Tuning a minibinder against an actinomycete ATPase

How does a small helical protein hold on to a surface that mixes acidic side chains, aromatic rings and exposed loop backbone? Charges and backbone groups need polar partners to replace the water they lose, while rings favor nonpolar cover. This site on an ATPase from Actinomycetes poses that problem to a 67-residue minibinder.

The target sequence is: MTFTSDDDLDALDRIERSIDVDASPDRVWALVSVPGWWITEGDLVPNEVVDEGDGVHRVTHPTYGSFRIARVEARPPSYVAFRWLGGGAGETEEGPDTLVELFVDERPGGVTLRVVESGFTRGDGDRRRWLGHREENVTGWREVLDAARRRLASA

The starting binder is: GLGFPEKIRAILNRINAAKTVEEKLRIHEEVFSHVREHGNLTEEERRILEEAYEEERRRLEEERARQ

A model of the two together, with the target as the first chain:
Amino acid sequence: MTFTSDDDLDALDRIERSIDVDASPDRVWALVSVPGWWITEGDLVPNEVVDEGDGVHRVTHPTYGSFRIARVEARPPSYVAFRWLGGGAGETEEGPDTLVELFVDERPGGVTLRVVESGFTRGDGDRRRWLGHREENVTGWREVLDAARRRLASA
Amino acid sequence: GLGFPEKIRAILNRINAAKTVEEKLRIHEEVFSHVREHGNLTEEERRILEEAYEEERRRLEEERARQ
Repeated sequence: MTFTSDDDLDALDRIERSIDVDASPDRVWALVSVPGWWITEGDLVPNEVVDEGDGVHRVTHPTYGSFRIARVEARPPSYVAFRWLGGGAGETEEGPDTLVELFVDERPGGVTLRVVESGFTRGDGDRRRWLGHREENVTGWREVLDAARRRLASA
Repeated sequence: GLGFPEKIRAILNRINAAKTVEEKLRIHEEVFSHVREHGNLTEEERRILEEAYEEERRRLEEERARQ
């Protein structure tokens, strides 16, 4: 899809993706309420999470380093929002912060888990940089949501 | 989850965050070796990884030479 207007730019500011998970809302909540649970390689693994105060958590992957994630709102068991500081750049504070929202919507036989990440266009970087950031995260959400479905269904 | 381009950016950021060029060189070998061995890379991704490895190593050696 080619984007050519201000409405197209607003669409580029946002990623939205949903999956259906055959698990209870409480099981899904236990996973998605963890700061930075989506920062992984392959299957889900517990990252080290250290509370740095003021709602900010340092989430550390043993190979890829540390990421800072702020929890900005939680309405258990149906909604949680995080700010992904530095645009996923790790301990270096590069790139715009994005907002990650997770919706746990009950359905017959399970949950519809929906993620919305937004704010890609709010940085000072050029179009290629933030568009590239967005495209990387589209792929990342597809992969981690598939991993979440596998984890939650197999338990 | 971390896609291949995101993995490259993340390991480069981890290298850049180190305080000394000698530590950067050590981390450079460690993190690139991990991705090479565990990244389940396509042939194209493997080629891109090695290009990034050599570019970053060259940059770090130039930094060391200036010290």

Every structure and binding outcome here comes from computation, with nothing measured in a lab. Each variant is built on the running best, initially the starting binder, and compared with it.

The first variant changes E to V at position 6 and K to E at position 7, in the binder's first helix. This form is predicted to grip the target far less tightly, and has no reliable bound pose. Binder E6 only grazes the target, but K7 lies against target Y64 and forms a salt bridge with target E41. Reversing that charge plausibly causes repulsion, though the mutations are not tested separately.

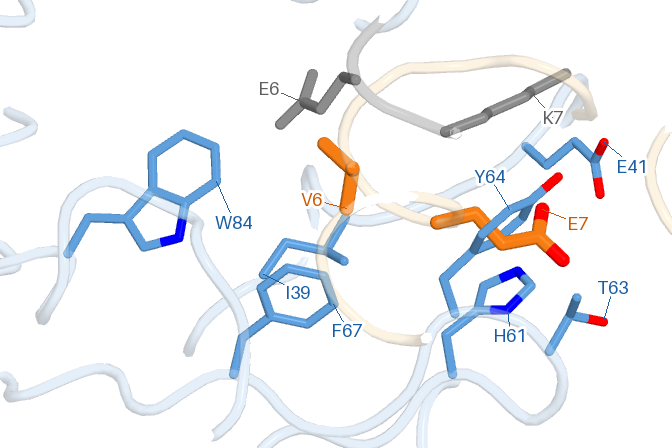
E to V at position 6 and K to E at position 7, overlaid on the earlier pose near target E41 and Y64, with old side chains gray, new ones orange and target residues blue. Dashes in these pictures mark polar contacts in a single prediction; the text goes by what most predictions agree on, which may be fewer bonds.

Changing G to T at position 3, in the binder's opening loop, performs better than the running best in the predictions. Glycine has no steady contact, whereas threonine rests against target T139, which may help settle the loop. The mutation is kept.

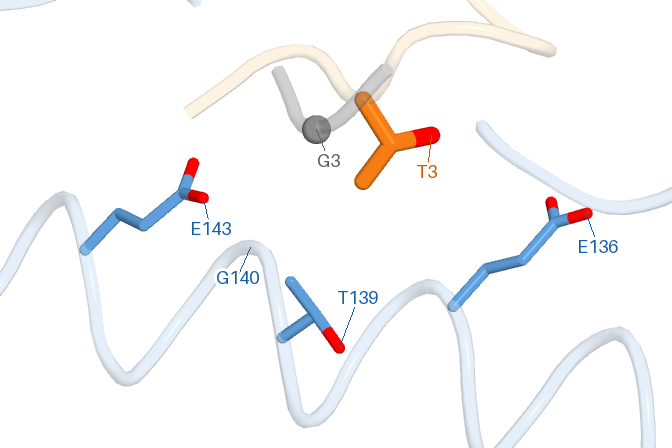
G to T at position 3, with target E136, T139 and E143.

Swapping R to Q at position 14, in the first helix, leaves predicted binding about where it was. Arginine hydrogen-bonds to the backbone of target P62 and T63, and glutamine to that of T63 and Y64. Binder V31 also replaces I11 against target Y64. Either donor seems to serve this loop, and the running best retains arginine.

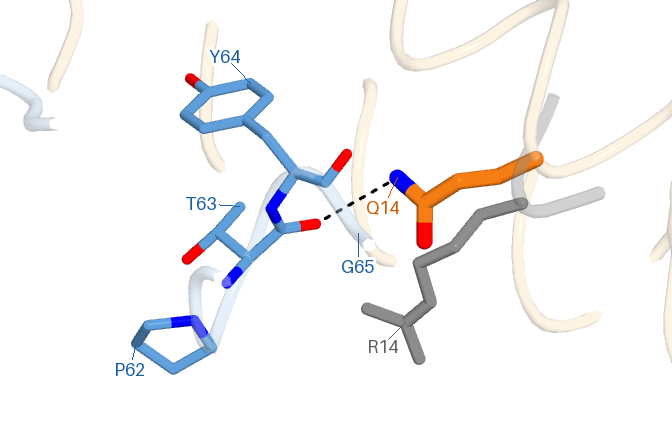
R to Q at position 14, with target P62, T63 and Y64.

Mutating A to G at position 10 is expected to weaken the complex. Alanine's methyl group sits against target Y64, which glycine hardly reaches, and binder R14 loses its bond to target P62. New packing by binder T3 and E6 apparently cannot compensate, and glycine may also loosen the first helix. Alanine stays.

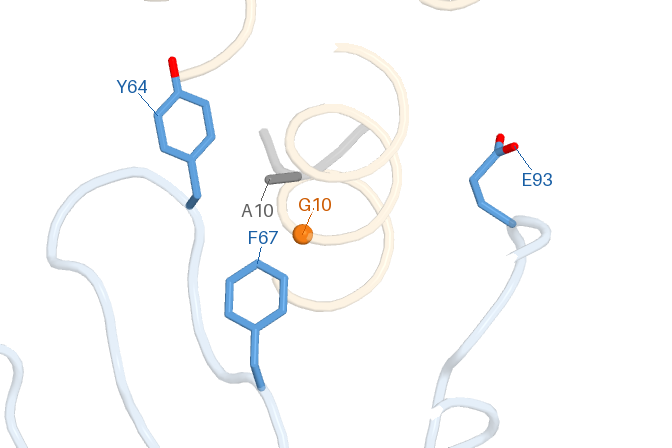
A to G at position 10, with target Y64 and F67.

In the opening loop, L to V at position 2 sharply lowers predicted affinity. Leucine nestles against target I39, Y64 and F67 while its backbone bonds to that of target T40. The valine form has no convincing placement and is dropped. Its shorter side chain probably cannot span this hydrophobic patch.

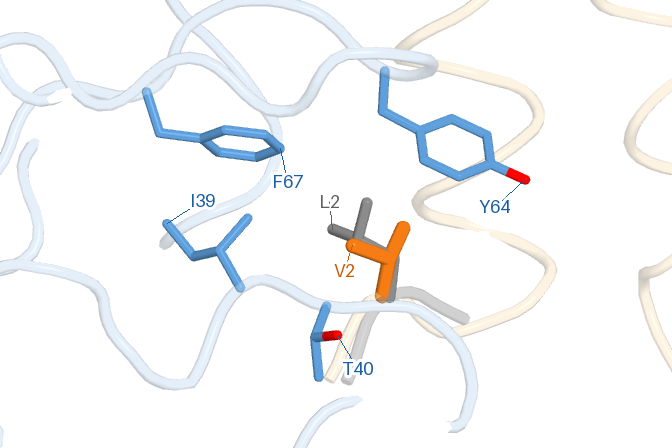
L to V at position 2, with target I39, T40, Y64 and F67.

The next variant combines A to I at position 10, H to Y at position 34 and V to L at position 35. For predicted binding, the set is highly detrimental, leaves no dependable pose and is discarded. Binder A10 and V35 both touch target Y64, while H34, in the second helix, hydrogen-bonds to target E41. Enlarging all three could crowd this region, but none can be singled out.

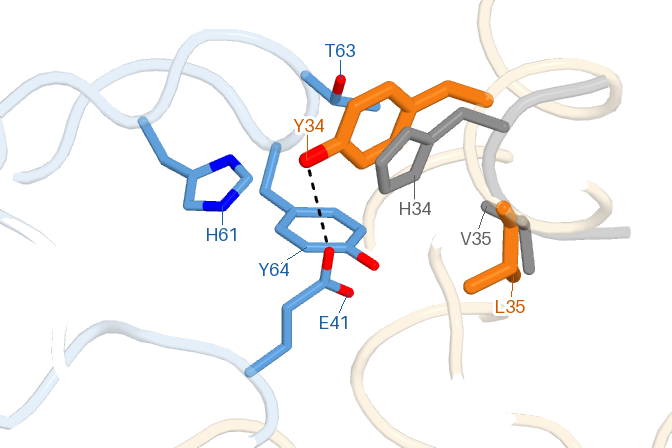
H to Y at position 34 and V to L at position 35, with target E41, T63 and Y64.

With T to E at position 3, R to E at position 9 and G to L at position 39, the binder is predicted to grip far less tightly. Its placement becomes uncertain, and the set is dropped. Binder T3 had met target T139, R9 had formed a salt bridge with target E136, and loop residue G39 had skimmed target E41. Adding acids beside an acidic helix is one likely cause.

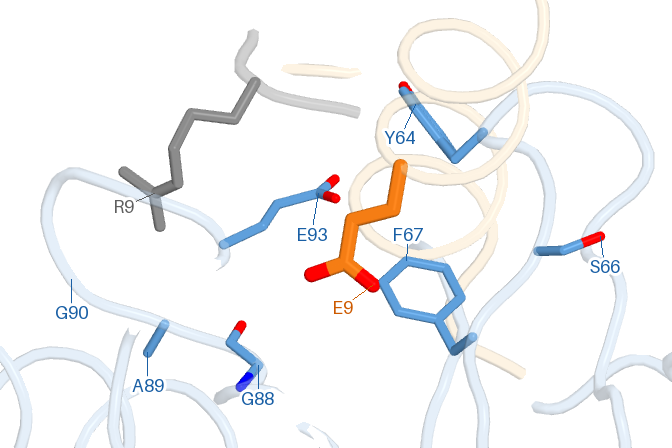
R to E at position 9, overlaid on the earlier pose near target G88, A89, G90 and E93.

A variant carrying G to I at position 1, A to M at position 10 and H to N at position 34 performs far worse than the running best in the model. No clear pose emerges, and nothing is kept. Binder G1 bonds to the backbone of target W38 and G140, an approach that branched isoleucine might obstruct. Disturbing the other two positions' contacts with target Y64 and E41 could matter as much.

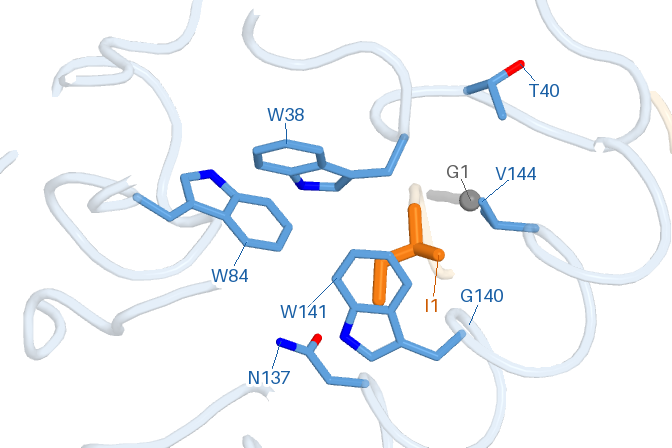
G to I at position 1, with target W38, G140 and W141.

Changing R to G at position 14 pushes computed binding steeply downward, leaving no trustworthy pose, so arginine stays. Unlike glutamine, glycine has no side chain to bond with the backbone around target T63. That loss, perhaps with a less stable helix, would explain the difference.

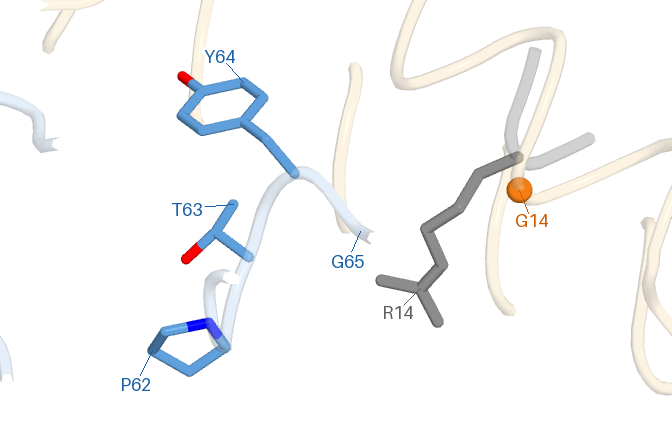
R to G at position 14, with target P62, T63 and G65.

Pairing G to E at position 1 with R to F at position 14 is expected to weaken the complex greatly. The pose is unresolved and the pair is set aside. Both original residues bond to target backbone. Phenylalanine's ring cannot replace those bonds, and glutamate brings another acid to an acidic site, so either could be responsible.

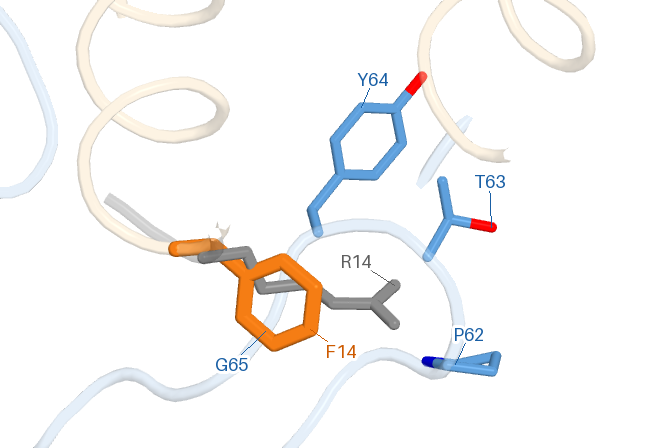
R to F at position 14, overlaid on the earlier pose near target P62, T63 and Y64.

Together, G to M at position 1 and K to M at position 7 reduce predicted affinity. Binder M1 keeps the backbone bond to target W38 and adds packing, including against E143 and V144, but loses the bond to G140. Binder M7 still touches target E41 and Y64, without the salt bridge. Extra packing seems a poor trade for these polar links, and neither mutation is kept.

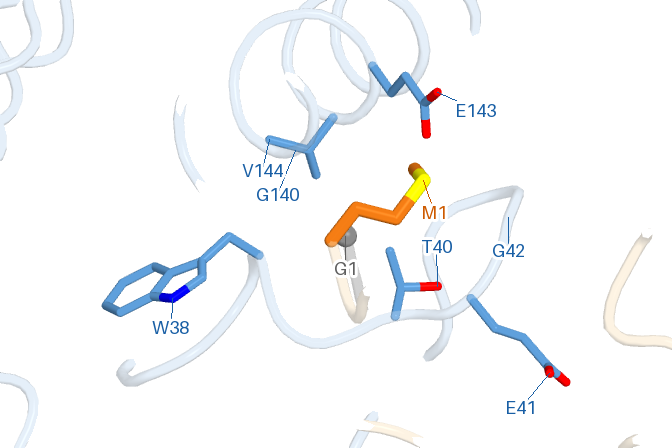
G to M at position 1, with target W38, G140, E143 and V144.

As far as predicted binding goes, V to A at position 31 is beneficial. Both residues only brush target T63 from the second helix, so direct contacts do not explain the gain. Nearby binder H34 now leans on target E41, possibly reflecting a small adjustment of the helix. The alanine joins the running best.

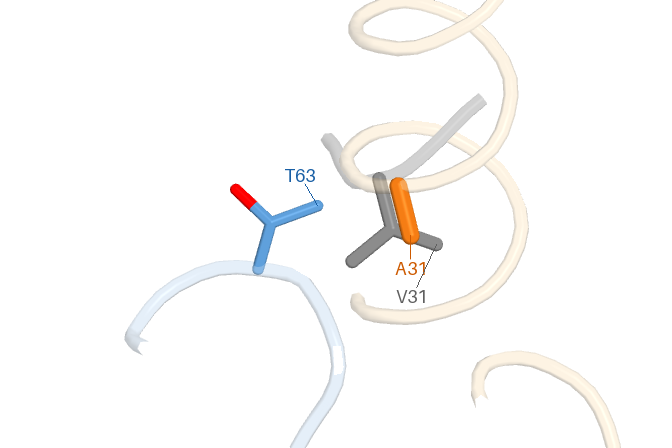
V to A at position 31, with target T63.

With K to G at position 7, the binder's modelled grip is far looser, and it finds no settled pose. Glycine gives up both the salt bridge to target E41 and the packing against Y64, and may destabilize the helix too. Lysine stays.

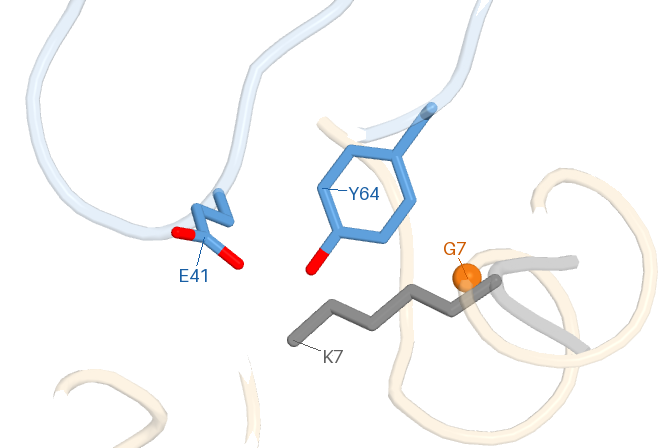
K to G at position 7, with target E41 and Y64.

The variant with A to L at position 10 and H to K at position 38 is predicted to outperform the running best. Leucine meets target Y64 and F67, as alanine does by this stage, and may cover them more fully, although binder L2 loses touch with F67. At position 38, in the second helix, both residues only graze target E41. The mutations are carried forward together, with their shares of the gain unknown.

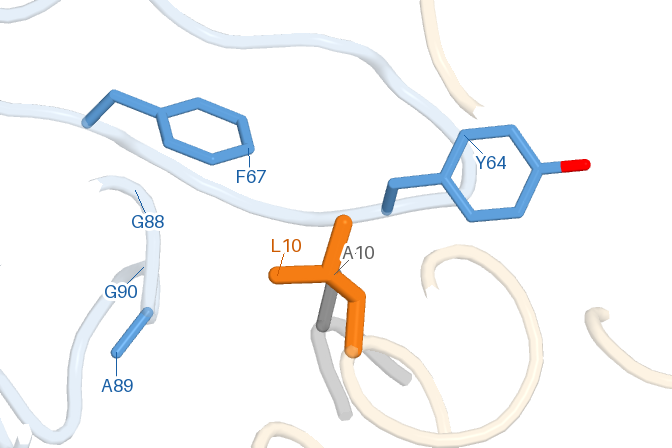
A to L at position 10, with target Y64, F67 and A89.

Changing L to S at position 10 drives predicted binding sharply down. Serine still touches target Y64 but loses F67, while binder P5 picks up a contact with target E136. A small polar group is probably poor cover for aromatic rings, and leucine stays.

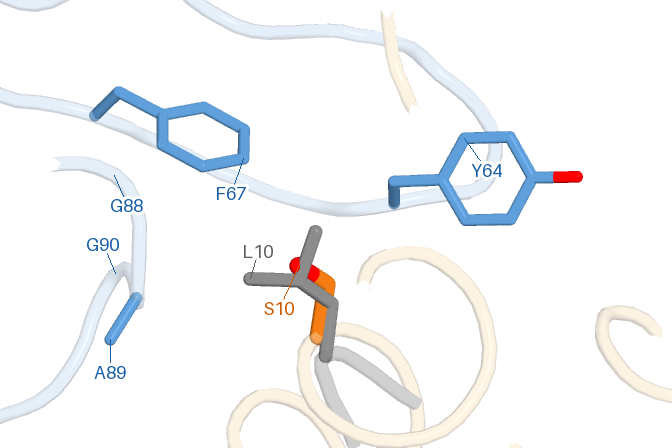
L to S at position 10, with target Y64 and F67.

Combining E to Q at position 6, N to S at position 16 and I to E at position 48 is expected to strengthen the complex. Binder E6 puts negative charge beside target E136. Glutamine keeps the packing there, removes the like charge and hydrogen-bonds to target N137, while binder N13 gains a bond to target T92. Positions 16 and 48, in the first and third helices, have no lasting target contact before or after. Position 6 is thus the likeliest contributor, though it is not isolated. All three are kept.

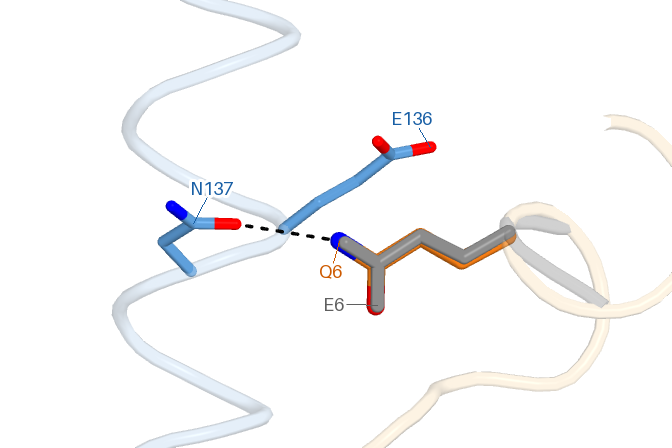
E to Q at position 6, with target E136 and N137.

This last variant is the overall best, with a confidently modelled interface and far better predicted binding than the start. It carries T3, Q6, L10, S16, A31, K38 and E48.

Its sequence is: GLTFPQKIRLILNRISAAKTVEEKLRIHEEAFSHVREKGNLTEEERRELEEAYEEERRRLEEERARQ

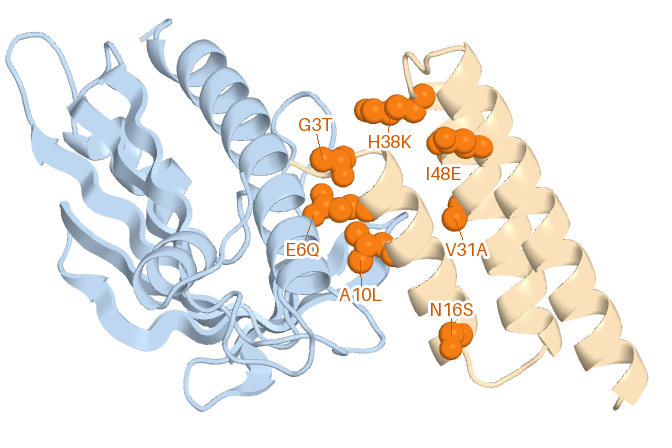
The final complex, with the target pale blue, the binder pale orange and side chains that differ from the start as orange spheres.

The predictions favor a binder that surrounds target Y64 with nonpolar side chains, here L2, L10, I11 and V35. Position 2 prefers leucine to valine, and position 10 does well with leucine and poorly with glycine or serine. Around that center, they favor lysine at 7 facing target E41, a hydrogen-bond donor such as arginine or glutamine at 14, threonine at 3 against target T139, and a small alanine at 31.

Combined mutations lend more tentative support to glycine at 1 for backbone bonds, neutral glutamine at 6 and positive arginine at 9 beside target E136, and histidine at 34 beside target E41. The predictions argue against placing acids opposite the target's glutamates, trimming the first helix's contact residues to glycine, or enlarging several side chains around target Y64 at once.